# Nanobody edits against a DUF5666 domain-containing protein

The target is a DUF5666 domain-containing protein from Cyanophyceae.

Target sequence: MSNVQLTGTIQRVTLGMGAWTLVTDQGDTYELHRPPADLCTAGLAVRVQGQIRSDIATLAMVGPVLEIKTFSVTQ

Starting nanobody, numbered sequentially along the chain: EVQLVESGGGVVQPGGSLRLSCAASGFTLRHYILYWYRQAAGIERELIASINWGGYTNYVKSVKGRFTISRDNSENTMYLQMNSLRAEDTGLYYCATLDARRAPDLTPSHWGQGTLVTVSS

Backbone model:
């Protein structure tokens, strides 16, 4: 339930305090908790593995909070 | 012409309930993240609830457990059910939409004009 593998595009959202997000290929949205600097580029296509963190307060309220464990850039 | 129109505001006593609606015309809500904001007099606008495309909801602590956001894509409408209302819930309530599919920097693309909620005895 908490561990996921997702493919999508990194976006920057300026709502609330602001956040980096992952918009999946299906259109779902996740807020990224302290994403690695290498992911922090709007428009970047990625595959990520991570954990949904229901214990972490959302900053932008776009969806679940996701902690990235591993990732790769896709094209 | 593109519009968001809030309705359902009014005057209620503490402990009471209201159901707010936000109806869209000229565009469809289906692919948007939907938000409710509120603004009390002299205070900055506060984001209070959200629902994303997949139906995942978020709430700030001050309303969690009392307010419920929902969406009905077939009616092109979003709702906010407000229960156990308190005086501090008084304010102007706005709906807003965000198209999370658009890159890169995302900000809300549509806003309503607001509906007033007054909680007083």
């Amino acid at each position: 339930m908490s561990n996921v593998q997702l493919t999508g595009t990194i976006q920057r959202v300026t709502l609330g305090m602001g956040a980096w997000t992952l918009v999946t290929d299906q259109g779902d949205t996740y807020e990224l908790h302290r994403p690695p600097a290498d992911l922090c580029t709007a428009g970047l296509a990625v595959r990520v593995q991570g954990q949904i963190r229901s214990d972490i307060a959302t900053l932008a309220m776009v969806g679940p909070v996701l902690e990235i464990k591993t990732f790769s850039v896709t094209q | 012409e593109v519009q968001l129109v809030e309705s359902g505001g009014g005057v209620v006593q503490p402990g009471g309930s209201l159901r707010l609606s936000c109806a869209a015309s000229g565009f469809t809500l289906r692919h948007y993240i939907l938000y409710w904001y509120r603004q009390a007099a002299g205070i900055e606008r506060e984001l209070i609830a959200s629902i994303n495309w997949g139906g995942y909801t978020n709430y700030v602590k001050s309303v969690k457990g009392r307010f419920t956001i929902s969406r009905d894509n077939s009616e092109n409408t979003m709702y906010l059910q407000m229960n156990s209302l308190r005086a501090e819930d008084t304010g102007l309530y706005y709906c807003a939409t965000l198209d999370a599919r658009r890159a890169p920097d995302l900000t809300p693309s549509h806003w309503g004009q607001g509906t007033l909620v007054t909680v007083s005895s």

All structures and binding outcomes here are computed predictions, not measurements.

## 1. Alanine 100 to leucine

Ala100, in the binder's CDR3, only grazes target Gln11, Val23 and Thr29. Would a leucine variant outcompete the starting design, which is the first template?

Plausibly not; they look evenly matched in the predictions, and alanine stays. Leucine rests against target Val13, Val23, Thr29 and Val62. This largely nonpolar patch seems to accept a bigger side chain without rewarding it.

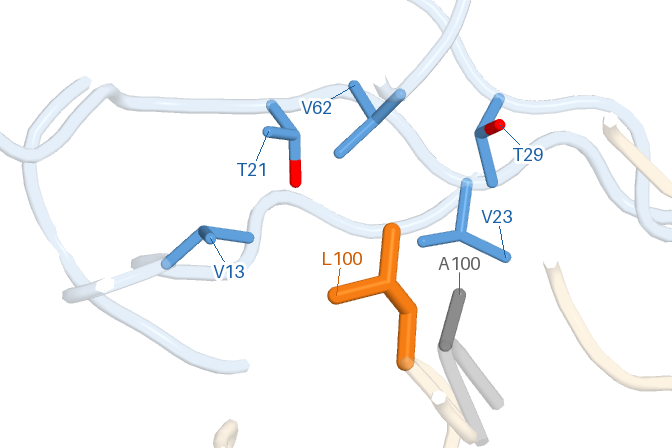
Alanine 100 to leucine, with the old side chain gray, the new one orange, and target Val13, Val23, Thr29 and Val62 blue. The close-ups each come from a single predicted structure, whose polar contacts are dashed; the text goes by what most predictions agree on, which may be fewer bonds.

## 2. Leucine 98 to tyrosine

Leu98 in CDR3 brushes target Leu15. Would you expect tyrosine to improve, impair or maintain binding?

It likely impairs predicted binding, so leucine stays. No reliable pose emerges, but a rigid ring with a polar tip may fit poorly beside the target's leucine.

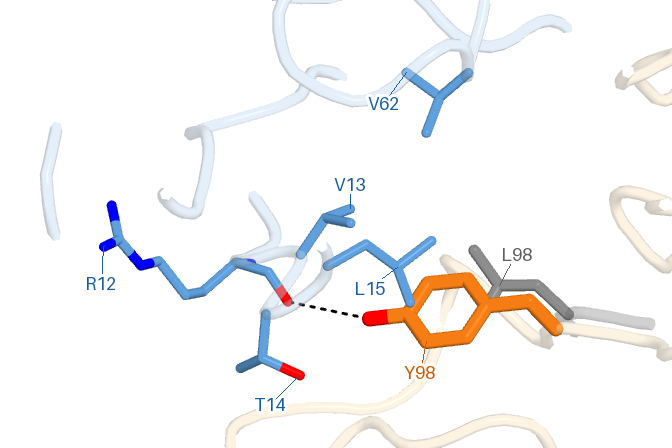
Leucine 98 to tyrosine, near target Val13, Thr14, Leu15 and Val62.

## 3. Tyrosine 35 to asparagine

Tyr35 in CDR1 lies against target Leu15. How would asparagine affect recognition of the target?

Predicted recognition suffers greatly, and the edit is dropped. The new contacts are uncertain, though asparagine is probably too short to reach the surface that tyrosine touches.

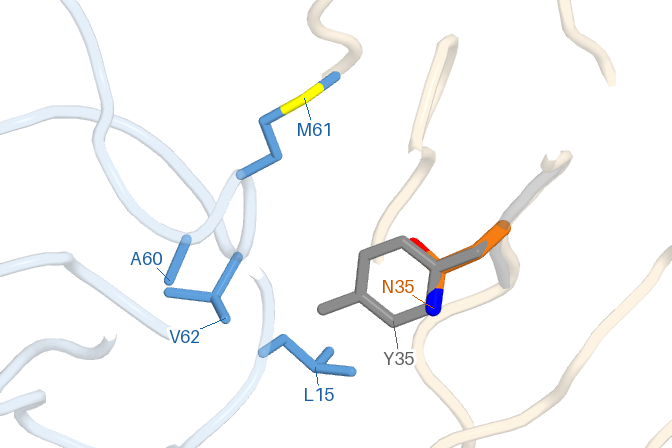
Tyrosine 35 to asparagine, laid onto the template's pose beside target Leu15, Ala60, Met61 and Val62.

## 4. Isoleucine 33 to threonine

Ile33 in CDR1 sits on target Thr29 and Val62. Does threonine here impair binding?

Yes, modelled binding is impaired, and isoleucine remains. The candidate cannot be placed with confidence. Threonine is also branched but is smaller and more polar, so it may cover the target's valine less well.

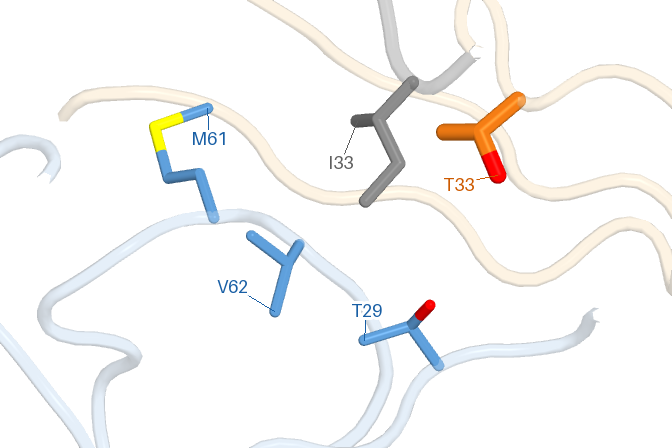
Isoleucine 33 to threonine, with target Thr29, Met61 and Val62.

## 5. Tyrosine 56 to methionine

Tyr56 in CDR2 lies over target Gly63 and Pro64. Would a methionine variant outcompete the template?

No, it is predicted to lose by a wide margin and is set aside. Its pose is unresolved. Glycine and proline offer a surface that suits a flat aromatic ring, which flexible methionine probably cannot imitate.

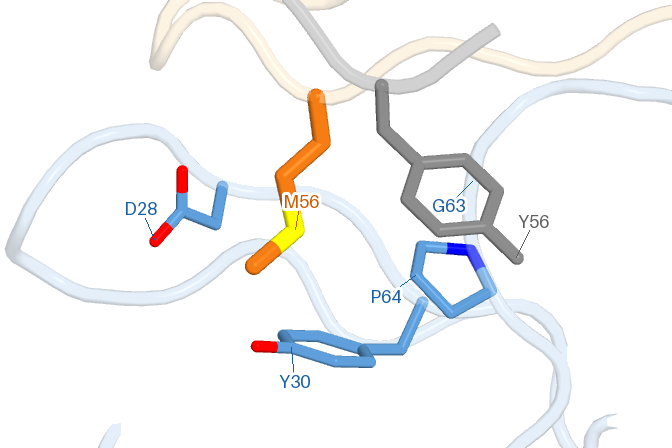
Tyrosine 56 to methionine, with target Asp28, Tyr30, Gly63 and Pro64.

## 6. Proline 104 to leucine

Pro104 in CDR3 contacts target Ala42. Is leucine likely to improve, impair or maintain binding?

It is expected to impair binding, so the template is unchanged. With no dependable structure, one tentative explanation is that the longer side chain crowds the loop's approach to the target.

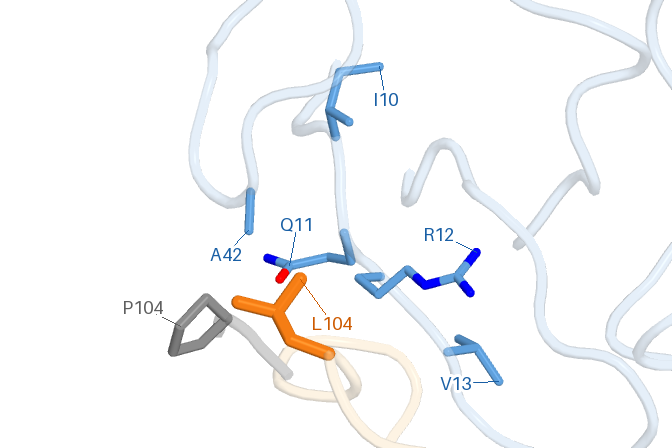
Proline 104 to leucine, laid onto the template's pose near target Gln11, Arg12, Val13 and Ala42.

## 7. Tryptophan 53 to tyrosine

Trp53 in CDR2 leans on target Gln26 and Gly27. What would tyrosine do to recognition?

Predicted recognition improves, and this candidate becomes the template. Tyr53 meets target Gly27 and Asp28, while elsewhere binder Val60 gains contact with target Met61. A less bulky, more polar side chain may suit this polar turn better.

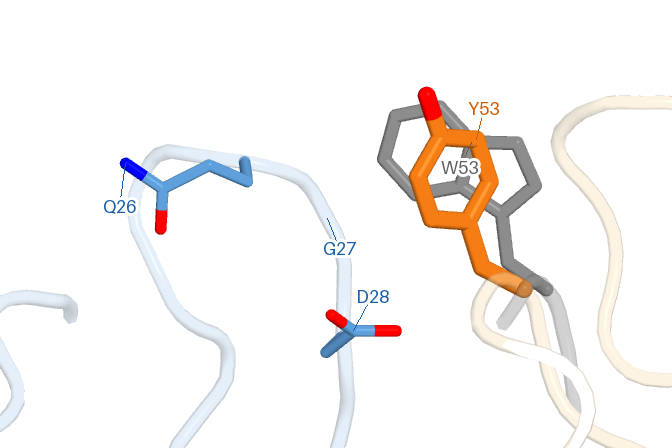
Tryptophan 53 to tyrosine, beside target Gln26, Gly27 and Asp28.

## 8. Tyrosine 35 to arginine

Binder Tyr35 still rests on target Leu15. Does arginine here impair binding?

No; computed binding is left intact, though without a gain tyrosine stays. Arginine hydrogen-bonds to the backbone of target Ala60 and Met61. Binder Pro104 adds a backbone hydrogen bond with target Thr14, and binder Leu106 reaches target Leu15 and Ala60, but binder Asn52 loses a hydrogen bond to target Thr29. These shifts may cancel out. Unlike asparagine, arginine seems long enough to stand in for tyrosine.

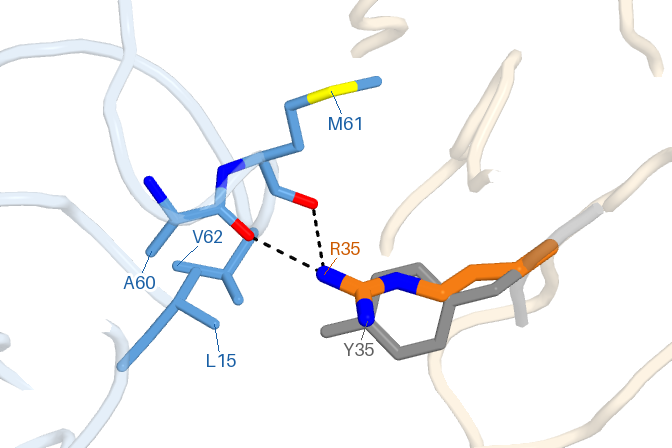
Tyrosine 35 to arginine, with target Leu15, Ala60, Met61 and Val62.

## 9. Arginine 101 to threonine

Arg101 in CDR3 makes only glancing contact with target Gln11, Val23 and Gly27. Would a threonine variant outcompete the template?

No, it is predicted to lose heavily, and arginine is kept. No trustworthy pose results, and the sparse original contacts do not explain the loss. Arginine's charge or its influence on loop shape might matter.

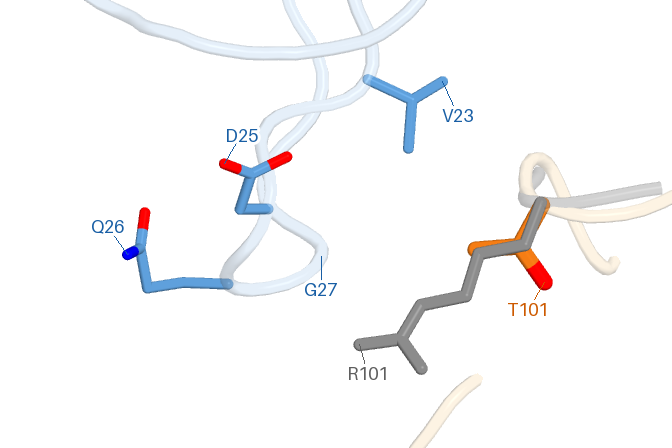
Arginine 101 to threonine, near target Val23, Asp25, Gln26 and Gly27.

## 10. Asparagine 52 to glutamine

Asn52 in CDR2 hydrogen-bonds to the side chain of target Thr29 and the backbone of target Thr29 and Val62. Would glutamine improve, impair or maintain binding?

It likely impairs modelled binding severely, so asparagine stays. The resulting geometry is unclear, but the extra methylene probably pushes the amide out of line with its partners.

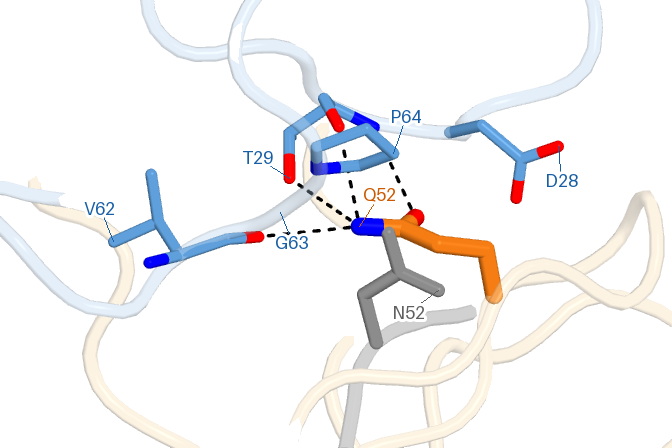
Asparagine 52 to glutamine, with target Asp28, Thr29, Val62 and Gly63.

## 11. Asparagine 58 to histidine

Asn58 in CDR2 nestles against target Thr58 and Met61. How would histidine change recognition?

Recognition suffers sharply in the prediction, and the edit is discarded. The candidate finds no convincing placement. A broader, stiffer imidazole ring may not fit beside the target's methionine.

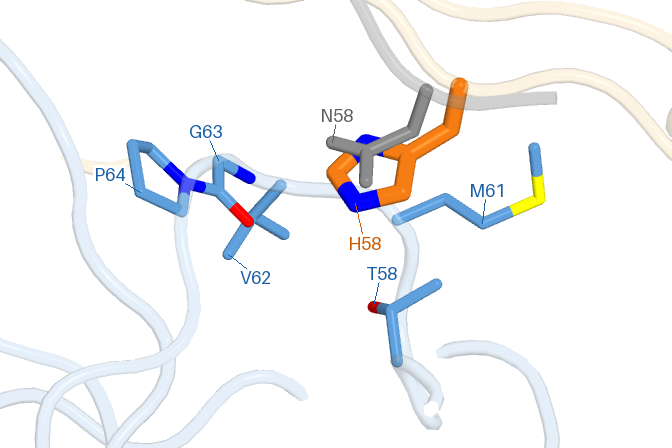
Asparagine 58 to histidine, near target Thr58, Met61, Val62 and Pro64.

## 12. Tyrosine 35 to phenylalanine

The ring of binder Tyr35 touches target Leu15. Does phenylalanine, which lacks only the hydroxyl, impair binding?

Yes, predicted binding is impaired, and tyrosine is retained. The pose is uncertain, but the series suggests that this position needs both reach and a polar tip. Tyrosine and arginine have both, whereas asparagine and phenylalanine each lack one.

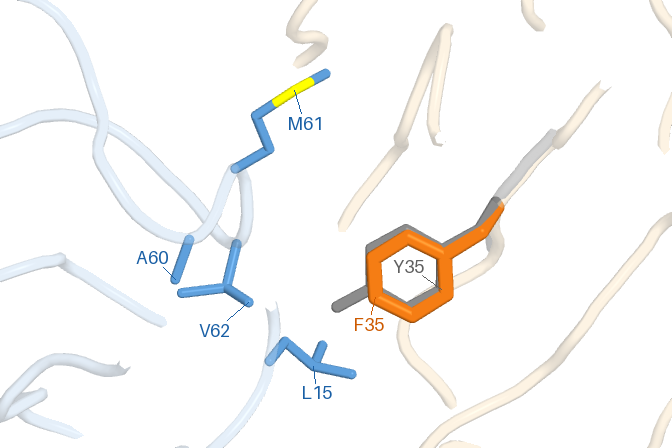
Tyrosine 35 to phenylalanine, with target Leu15, Ala60, Met61 and Val62.

## 13. Serine 50 to glycine

Ser50 in CDR2 touches target Met61 and hydrogen-bonds to its backbone. Would a glycine variant outcompete the template?

No, it is expected to fall far behind, so serine stays. No firm pose is available. Glycine removes the bonding hydroxyl and may also loosen the binder's strand.

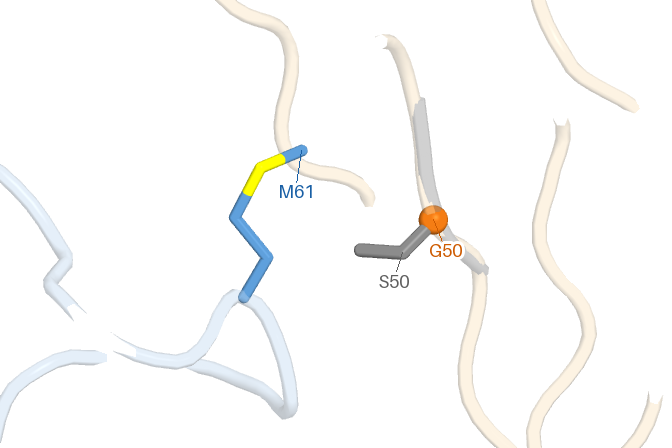
Serine 50 to glycine, laid onto the template's pose beside target Met61.

## 14. Proline 104 to glycine

In the current template, binder Pro104 merely skims target Gln11, Arg12 and Val13. Do you expect glycine to improve, impair or maintain binding?

It likely improves predicted binding, and the edit joins Tyr53 in the template. Gly104 itself hardly meets target Gln11 and Arg12, but binder Leu106 gains backbone-to-backbone hydrogen bonds with target Arg12 and Thr14. Target Met61 gains contact with binder Tyr35 and loses it with binder Val60. A small, flexible residue may let CDR3 settle along the target's strand in a way that proline and leucine hinder.

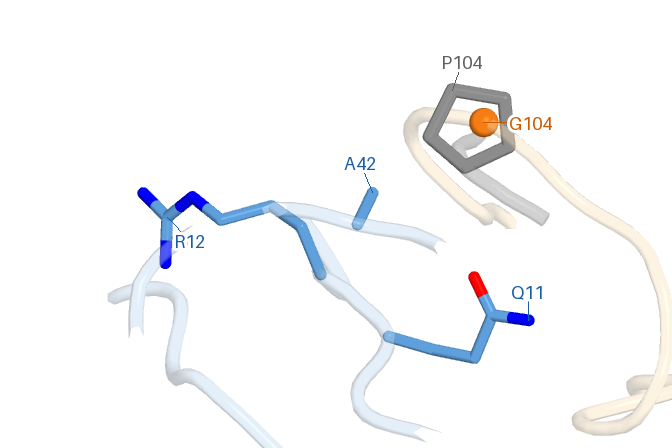
Proline 104 to glycine, near target Gln11, Arg12 and Ala42.

## 15. Proline 108 to isoleucine

Pro108 in CDR3 presses on target Leu15. What effect would isoleucine have on recognition?

Modelled recognition improves, making this candidate the template. Ile108 keeps the contact with target Leu15, which gains binder Leu98 as a neighbour and loses binder Leu47. Binder Ala100 and Leu106 also settle against target Val23 and Gln11, respectively. A larger hydrophobic side chain on a freer backbone may seat the loop more snugly.

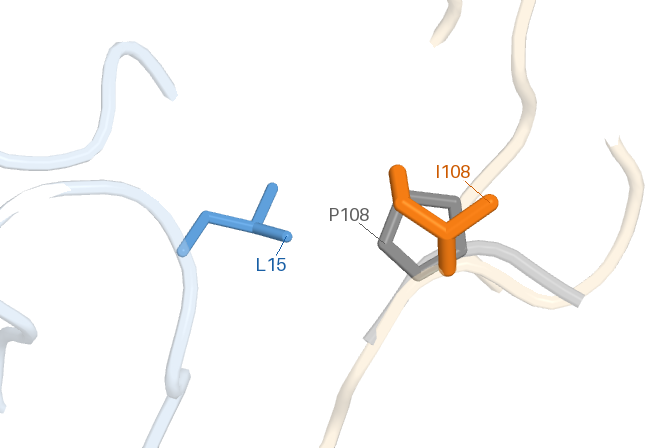
Proline 108 to isoleucine, beside target Leu15.

## 16. Tyrosine 53 to threonine

Binder Tyr53 now rests on target Gly27. Does threonine here impair binding?

No; predicted binding is about the same, and the template keeps tyrosine. Thr53 hydrogen-bonds to the backbone of target Gly27. Meanwhile, binder Asn52 loses its bond to the backbone of target Thr29, and the backbone of binder Gly54 loses its bond to target Asp28. The trade appears even, suggesting that a ring is optional here.

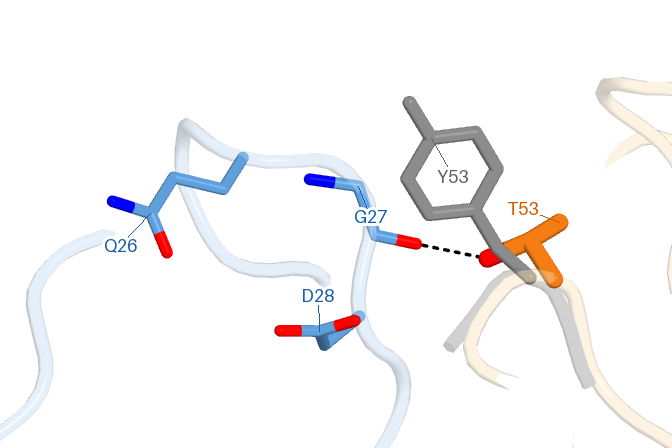
Tyrosine 53 to threonine, beside target Gln26, Gly27 and Asp28.

## What the predictions favor

The best design is candidate 15, which combines tryptophan 53 to tyrosine, proline 104 to glycine and proline 108 to isoleucine. It is predicted to bind far better than the start, and its interface is modelled with confidence.

Its sequence: EVQLVESGGGVVQPGGSLRLSCAASGFTLRHYILYWYRQAAGIERELIASINYGGYTNYVKSVKGRFTISRDNSENTMYLQMNSLRAEDTGLYYCATLDARRAGDLTISHWGQGTLVTVSS

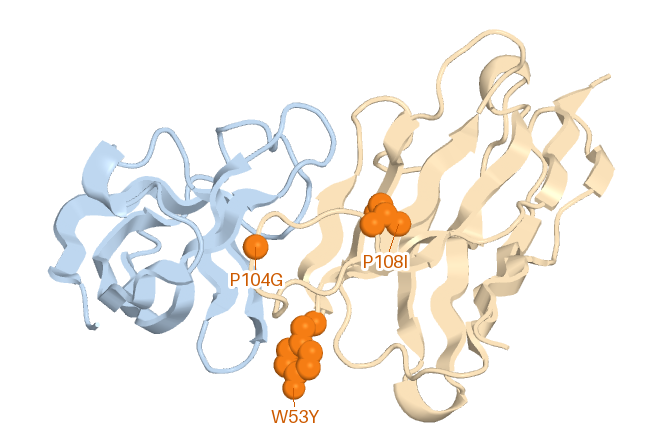
The whole final complex, with the target pale blue, the binder pale orange and side chains that differ from the start as orange spheres.

Around target Thr29 and the target loop from Ala60 to Pro64, the predictions favor a precise fit. On the binder, that means short hydrogen-bonding side chains at Ser50 and Asn52, a compact Asn58, an aromatic Tyr56 and a hydrophobic Ile33. Position 35 does best with a long, polar-tipped residue; in the final model, its tyrosine hydrogen-bonds to the backbone of target Ala60.

Along target Gln11 to Leu15, they favor a pliable CDR3, with glycine at binder position 104, backbone pairing through Leu106, and aliphatic Leu98 and Ile108 against the target's leucine. Binder position 53 prefers tyrosine or threonine to tryptophan, and position 100 accepts alanine or leucine.

The predictions argue against adding bulk at binder positions 52, 58, 98 or 104, removing the hydrogen-bonding group at 35 or 50, shortening 33 or 35, and giving up the ring at 56. They also favor keeping binder Arg101, however little it appears to touch.